# Antibody Fv variants against a putative pterin-4-alpha-carbinolamine dehydratase

The target was a putative bacterial pterin-4-alpha-carbinolamine dehydratase.

Target sequence: MEKLSVTEIETKLKTLDSWEYIDGAIETSLEFGNFKEAFATMTRIAFECELQGHHPDWSNVYKSLNIRLNTHDAGGVTEKDFKLAKAIENIVFGE

Starting Fv, with heavy (HC) and light (LC) chains each numbered sequentially: VH: QVQLVQSGAEVKKPGSSVKVSCKASGYSFGGVYISWVRQAPGQGLEYLGIILLQNGYTNYNEKFKGRVTITADKSTSTAYMELSSLRSEDTAVYYCARGKGNPRVRVNTKYVWGQGTMVTVSS VL: DVVMTQSPLSLPVTLGQPASISCRSSQSLVDSYGWTNLYWFQQRPGQSPRRLIYEVSKRDSGVPDRFSGSGSGTDFTLKISRVEAEDVGVYYCMQFTGFTQTFGQGTKLEIK

The two are predicted to dock like this:
């Protein structure tokens, strides 16, 4: 798995709505109406992470959830990060 | 890369209809909506209606209910607004705007306007 | 039906000075999830509108920090701390509760 160039990352970010490239990772910040919604969404994301075998660096404070994705073994952002980011957007916004 | 490209300017006679297209780049429909807004010369912004792309739900401004129809074609990522029984006061620039949201979450998502479509109604 | 009322409708400002635009709604814009559905848009001459502020006070990406939004319930304000030449244009507040959008009349900002 090769890390993507900055140009490739910027191109792939155009296919996502809520992510930015920051300090070697792609990142999104989510705010929910309450903690129950934040935790339920984190739980759904966690099951997807297990399915893909890829996990975020994320933090939750009350109803706020910050998610950062990169691929540690590659030293940067890879296709695995975008695959998971897409799935996260589908969970958060999806049908 | 989210962009909205609208169809070209139109000149119409009173009593006819116009159908304006709005093609979106990108392919995610979850939480995505297209709203239609017009602006008569020298006037403010006026909401016409909205469509939710995932399920096709529409809502219309009561002022235009009965004359406006909003549809979408998911296969081409294109929304359409049709205004019937045109009058001279319908002369305006017609905009589409795309947002993305979910009642359960707030996140900074892209909100994008099309370039506008001039519709001129004259005899 | 929600009515959005802006004041002033015309706002001449000296470069470098602050500007303030008021927007008032006929009913609360707070939804059942507790969010306040008030937005601000800028339309520069000859251009499509662009969103400046969502949810009362949150700036869109790329919007300078001299723009700030505030307010609650029915009474909202857009402030520009130091007006620049590029800020010339018409500013609209918009409510978006349920599936209905309502714009204010617009405030034309001009350099005097």
């Amino acid at each position: 798995m090769e890390k993507l160039s900055v140009t490739e990352i910027e191109t792939k970010l155009k296919t996502l709505d809520s992510w930015e490239y920051i300090d070697g990772a792609i990142e999104t910040s989510l705010e929910f109406g309450n903690f129950k919604e934040a935790f339920a969404t984190m739980t759904r994301i966690a099951f997807e992470c297990e399915l893909q075998g890829h996990h975020p660096d994320w933090s939750n404070v009350y109803k706020s959830l910050n998610i950062r994705l990169n691929t540690h073994d590659a030293g940067g952002v890879t296709e695995k990060d975008f695959k998971l980011a897409k799935a996260i957007e589908n969970i958060v916004f999806g049908e | 890369q989210v962009q909205l490209v609208q169809s070209g300017a139109e000149v119409k006679k009173p009593g006819s209809s116009v159908k304006v297209s709005c093609k979106a780049s990108g392919y995610s429909f979850g939480g995505v909506y297209i709203s239609w807004v017009r602006q008569a010369p020298g006037q403010g912004l006026e909401y016409l209606g909205i469509i939710l792309l995932q399920n096709g739900y529409t809502n219309y401004n009561e002022k235009f209910k009965g004359r406006v129809t909003i549809t979408a074609d998911k296969s081409t990522s294109t929304a359409y607004m049709e205004l019937s029984s045109l009058r001279s006061e319908d002369t305006a620039v017609y905009y589409c705007a795309r947002g993305k949201g979910n009642p359960r979450v707030r996140v900074n998502t892209k909100y994008v306007w099309g370039q506008g479509t001039m519709v001129t109604v004259s005899s | 039906d929600v009515v959005m009322t802006q004041s002033p409708l015309s706002l001449p400002v000296t470069l470098g000075q602050p500007a303030s635009i008021s927007c008032r709604s006929s009913q609360s814009l707070v939804d059942s999830y507790g969010w306040t559905n008030l937005y601000w848009f800028q339309q520069r001459p000859g251009q499509s509108p662009r969103r400046l502020i969502y949810e009362v006070s949150k700036r869109d990406s790329g919007v300078p920090d001299r723009f700030s939004g505030s307010g609650s319930g029915t009474d909202f304000t857009l402030k520009i701390s130091r007006v620049e030449a590029e800020d010339v244009g018409v500013y609209y507040c918009m409510q978006f509760t349920g599936f209905t959008q309502t714009f204010g009349q617009g405030t034309k900002l001009e350099i005097k």

Every structure and binding effect described here was predicted by computation, not measured.

## 1. HC Q54H

With HC Q54H, computed binding went up relative to the starting Fv. The glutamine, in CDR-H2, had rested against target E95, whereas the histidine made no lasting contact, and HC V107 also lost touch with target S18. These contacts did not explain the gain. The candidate became the current lead.

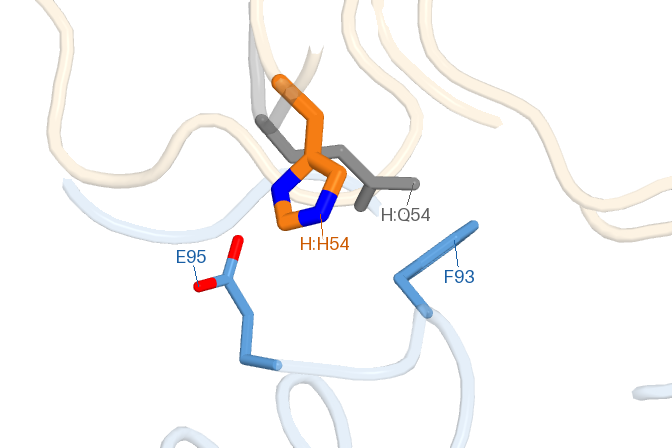
HC Q54H near target F93 and E95, with the old side chain in gray, the new one in orange and target residues in blue. Here and below, any dashes link polar atoms that lie close in one sampled model; the text counts only contacts that most of the models share.

## 2. LC W35F

LC W35F raised computed binding and was carried forward. In CDR-L1, tryptophan had lain against target F32 and G33; phenylalanine kept those contacts and also reached target E31. Elsewhere, HC Y27 met target D17, and HC V107 regained target S18. The smaller ring may have fitted better along the end of this target strand.

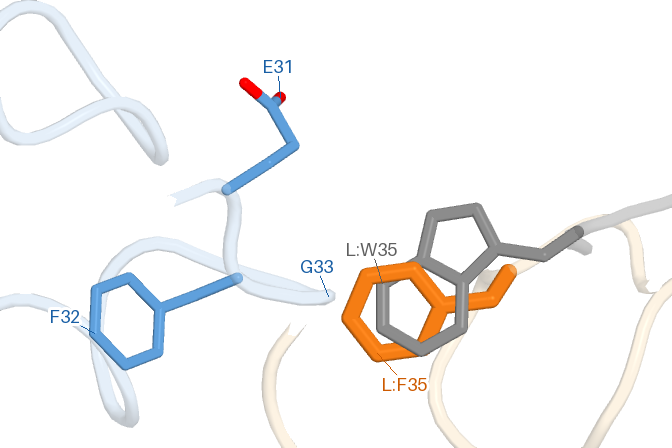
LC W35F beside target E31, F32 and G33.

## 3. HC K100Y

Computed binding fell sharply with HC K100Y, so the current lead stood. The CDR-H3 lysine had formed salt bridges with target D17 and E89. Tyrosine still lay against target D17 and F93 and hydrogen-bonded to D17, but its neutral side chain could not replace the charge pairing, the likely cause of the drop. HC V105 also lost target L30, while HC T109 exchanged target F93 for S18.

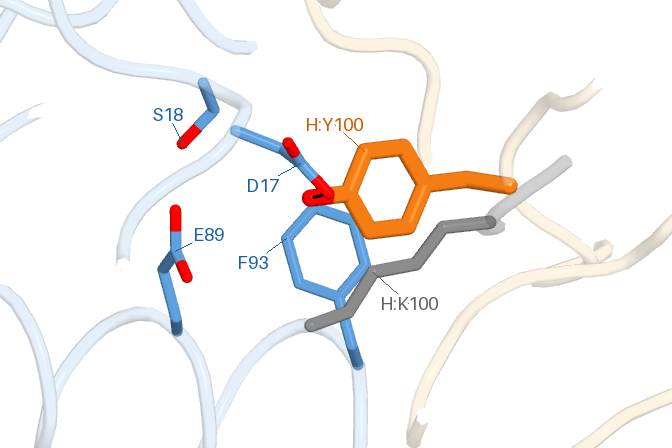
HC K100Y with target D17, S18, E89 and F93.

## 4. HC K110A

HC K110A sent computed binding far down and was not kept. This CDR-H3 lysine had donated a hydrogen bond to the backbone of target L16, in a loop. Alanine, short and without a side-chain donor, made no stable contact, which suggested that reaching this backbone mattered.

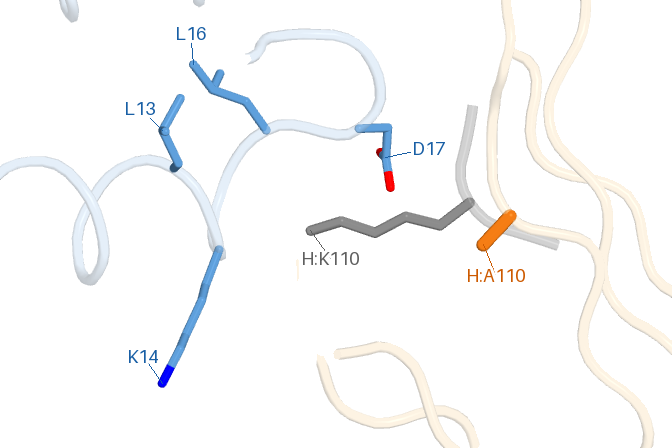
HC K110A with target L13, K14, L16 and D17.

## 5. LC F35R

For LC F35R, computed binding dropped far below that of the current lead. Arginine held none of the ring's contacts with target E31, F32 and G33. Elsewhere, HC R104 lost its packing against target E37, as did HC V107 against target S18. New backbone hydrogen bonds from HC F29 and G30 to target E95, and contact between HC R106 and target E31, did not compensate. A flexible, charged chain was apparently a poor substitute for a flat ring.

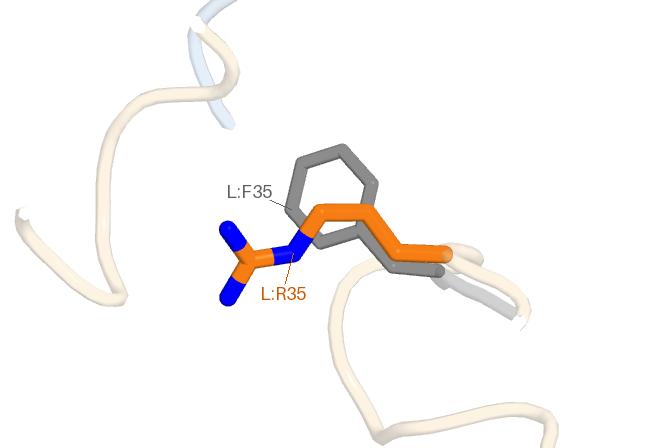
LC F35R, with the old binder overlaid on the new pose and no target residue near enough to draw.

## 6. HC R106Y

A large fall in computed binding followed HC R106Y, and the change was dropped. Either residue at this CDR-H3 position formed a main-chain hydrogen bond with the backbone of target E31, so the local contact did not explain the result. The losses lay elsewhere: HC Y27 against target D17, HC V105 against target L30, and the backbone bond between HC G31 and target F93. The change may have altered how the loops were seated.

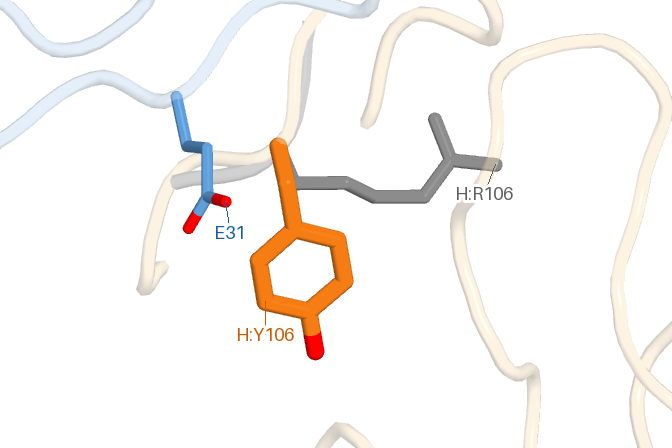
HC R106Y next to target E31.

## 7. LC F35I

LC F35I lowered computed binding, leaving phenylalanine in the current lead. Isoleucine did not maintain the contacts with target E31, F32 and G33. HC S28 and G30 gained hydrogen bonds to target E95, but HC G31 lost its bond to target F93 and HC V107 left target S18. Hydrophobicity alone seemed insufficient without the shape and reach of a ring.

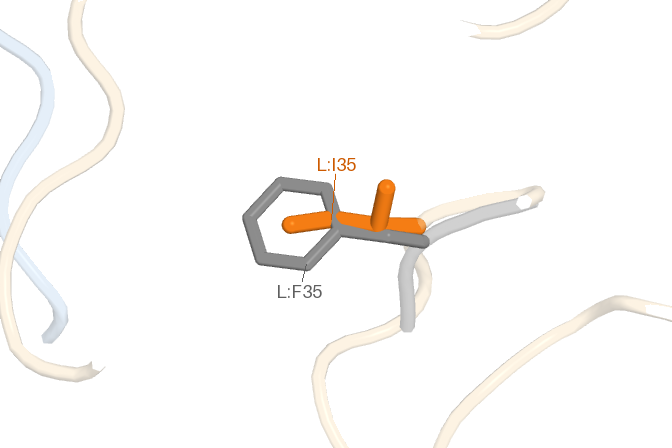
LC F35I, with the old binder superimposed on the new pose and no target residue within drawing range.

## 8. HC V105R

Computed binding went down steeply with HC V105R, which was set aside. The CDR-H3 valine had nestled against target L30 and F32, hydrophobic residues on a strand. The candidate could not be placed reliably on the target, so its contacts were uncertain. A long, charged side chain was plausibly ill suited to this nonpolar patch.

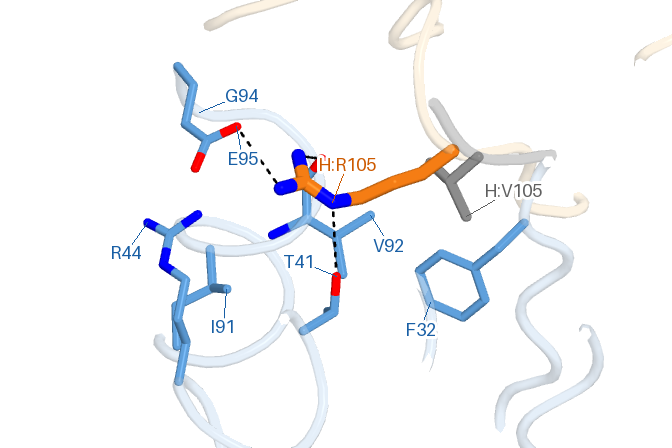
HC V105R with target F32, T41, R44, I91, V92, G94 and E95.

## 9. HC K100R

HC K100R moved computed binding up, and this candidate became the current lead. Like lysine, arginine lay against target D17 and F93 and formed salt bridges with target D17 and E89. The backbone of HC G30 also gained a hydrogen bond to target E95. Since the partners at HC position 100 were unchanged, the broader guanidinium group may simply have spanned the acidic residues more favorably.

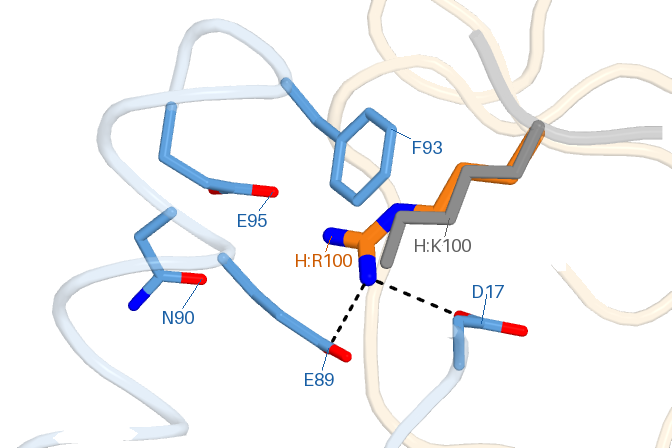
HC K100R among target D17, E89, N90, F93 and E95.

## 10. HC N108P

With HC N108P, computed binding fell far short of the current lead. The CDR-H3 asparagine had only grazed target D17, S18 and E20, while proline settled against S18. Nearby, however, HC K110 lost its hydrogen bonds to the backbones of target L13, K14 and D17, gaining a different bond to D17. Proline restricts the main chain and lacks an amide hydrogen, so it may have distorted this stretch of the loop.

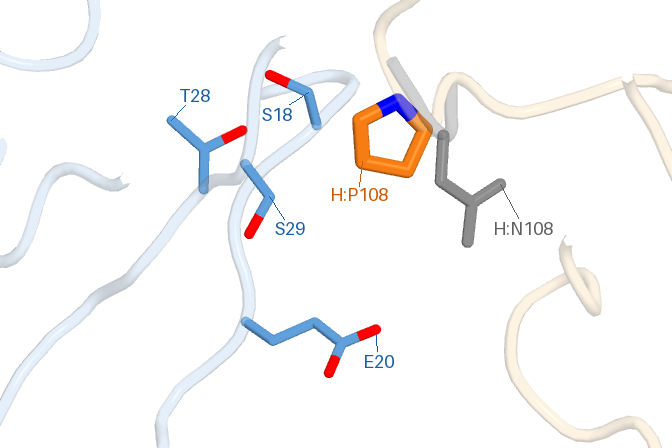
HC N108P with target S18, E20, T28 and S29.

## 11. LC Y33N

LC Y33N left computed binding about level and was not adopted. Tyrosine and asparagine at this CDR-L1 position each only brushed target G33. The ring evidently had little contact to lose.

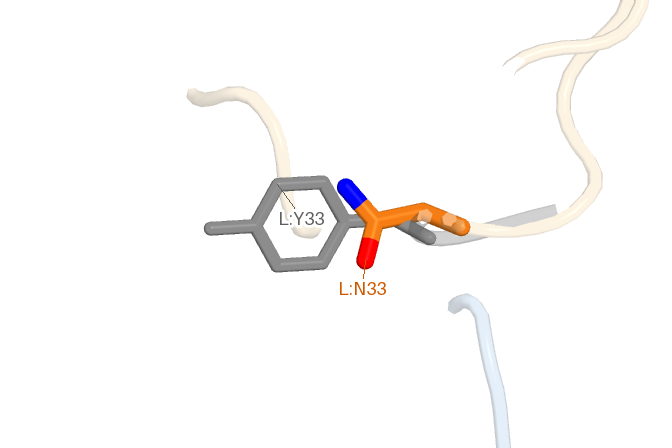
LC Y33N, with no target residue close enough to appear.

## 12. HC R100L

Computed binding declined heavily with HC R100L, so arginine stayed. Leucine retained contact with target F93 but gave up the salt bridges to target D17 and E89. HC Q1, S28 and G30 also lost their respective contacts with target K14, K86 and E95, although HC V105 gained target F93. As with tyrosine, packing without positive charge appeared inadequate here.

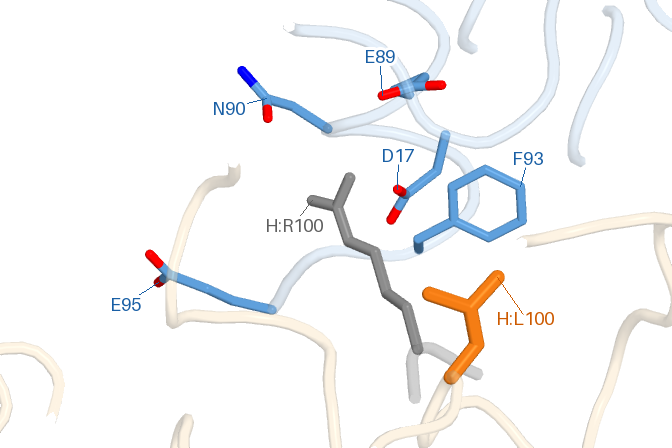
HC R100L among target D17, E89, N90, F93 and E95.

## 13. HC K110R

After HC K110R, computed binding was essentially unchanged, and the current lead kept lysine. That lysine hydrogen-bonded to the backbones of target L13, K14, L16 and D17. Arginine preserved the bonds to L16 and D17 and traded the others for packing against D17. Taken with the alanine result, this suggested that either long, positive donor could serve.

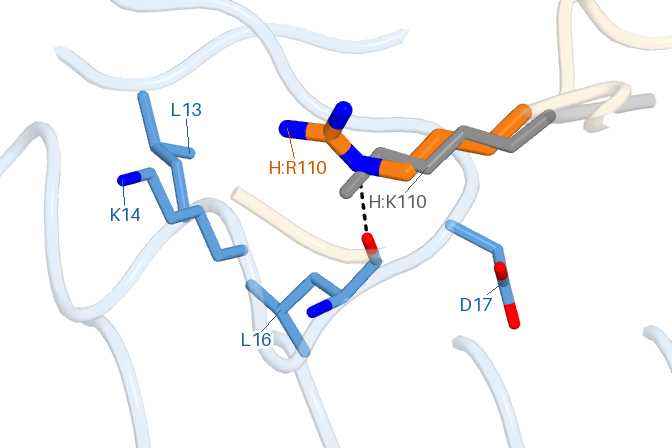
HC K110R beside target L13, K14, L16 and D17.

## 14. LC Y33F

Computed binding held roughly steady with LC Y33F, which was not carried forward. Phenylalanine, like tyrosine, made only glancing contact with target G33. Neither the hydroxyl nor, judging from asparagine, the ring seemed important at this peripheral position.

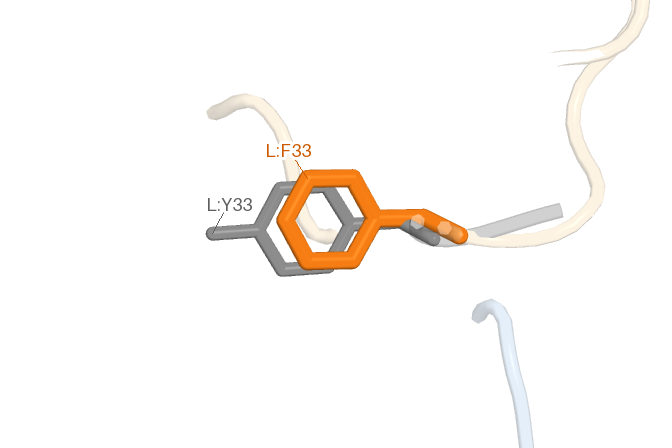
LC Y33F, with no target residue near enough to show.

## 15. HC V105Y

HC V105Y brought computed binding down sharply from the current lead. Tyrosine kept valine's contact with target F32 and reached target V92, but lost target L30. HC K110 also lost its hydrogen bond to the backbone of target K14. Together with the arginine result, this pointed to a site suited to a compact nonpolar residue.

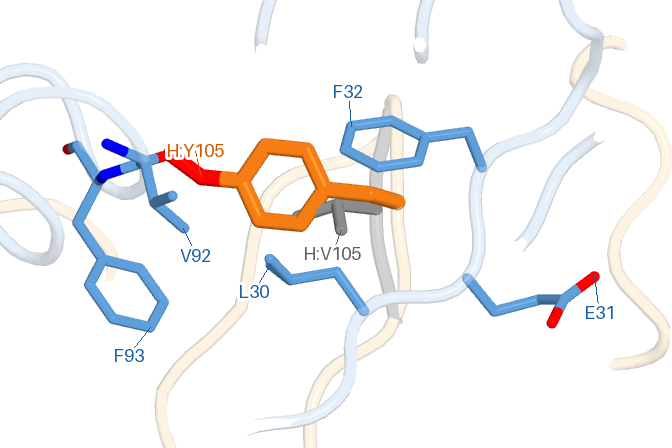
HC V105Y with target L30, E31, F32, V92 and F93.

## 16. HC T109H

Computed binding went down with HC T109H, and threonine was retained. The CDR-H3 threonine had touched target D17 and F93, whereas histidine kept only D17. A new contact between LC K58 and target E31 did not make up the difference. The larger ring probably fitted less well beside target F93.

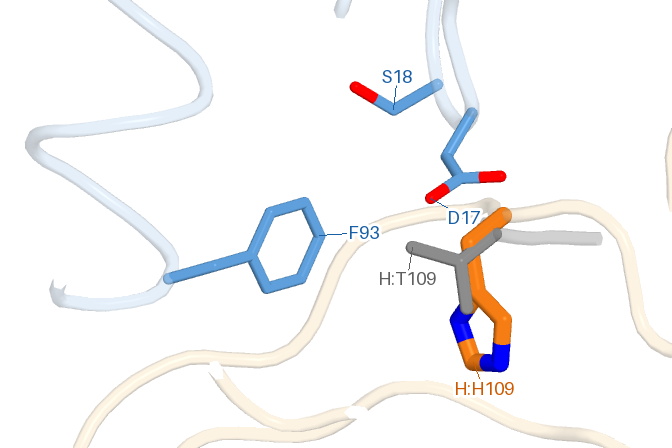
HC T109H near target D17, S18 and F93.

## The best design and what the target favored

The best design was candidate 9, which combined HC Q54H/K100R with LC W35F. Its computed binding was far above that of the starting Fv, and its interface was predicted with confidence.

Final sequence: VH: QVQLVQSGAEVKKPGSSVKVSCKASGYSFGGVYISWVRQAPGQGLEYLGIILLHNGYTNYNEKFKGRVTITADKSTSTAYMELSSLRSEDTAVYYCARGRGNPRVRVNTKYVWGQGTMVTVSS VL: DVVMTQSPLSLPVTLGQPASISCRSSQSLVDSYGFTNLYWFQQRPGQSPRRLIYEVSKRDSGVPDRFSGSGSGTDFTLKISRVEAEDVGVYYCMQFTGFTQTFGQGTKLEIK

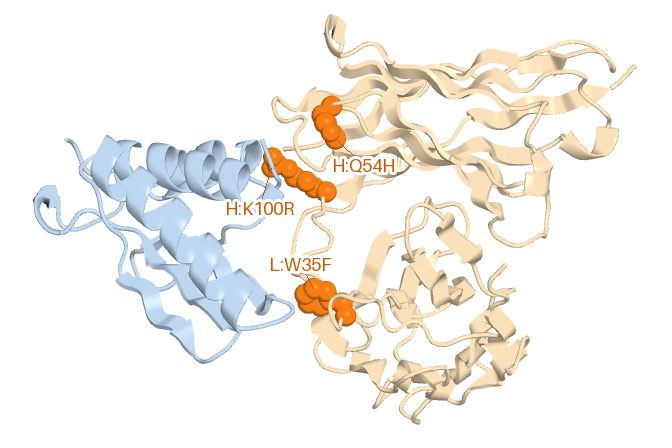
The whole final complex, with the target in pale blue, the binder in pale orange and side chains that differ from the start as orange spheres.

The predictions favored an interface carried mainly by CDR-H3, with positive charge facing acidic residues and backbone groups. HC position 100 called for a cation between target D17 and E89, preferably arginine. HC position 110 accepted lysine or arginine against the target backbone around L16. HC R98 and R104 formed further salt bridges with target D17 and E37, respectively, but were not varied.

The target's nonpolar surface favored compact side chains: valine at HC position 105 against target L30 and F32, and threonine at HC position 109 beside target F93. HC V107, though untested, shared that surface. At LC position 35, phenylalanine was the best residue tried against target E31 to G33. Histidine was preferred to glutamine at HC position 54 for no evident reason, and LC position 33 tolerated both changes tried.

The predictions disfavored neutral residues at HC position 100, alanine at HC 110, bulky residues at HC 105 or 109, tyrosine in place of HC R106, proline at HC 108, and loss of the ring at LC 35. Overall, they favored keeping the charge and ring character at key contacts while adjusting side-chain shape.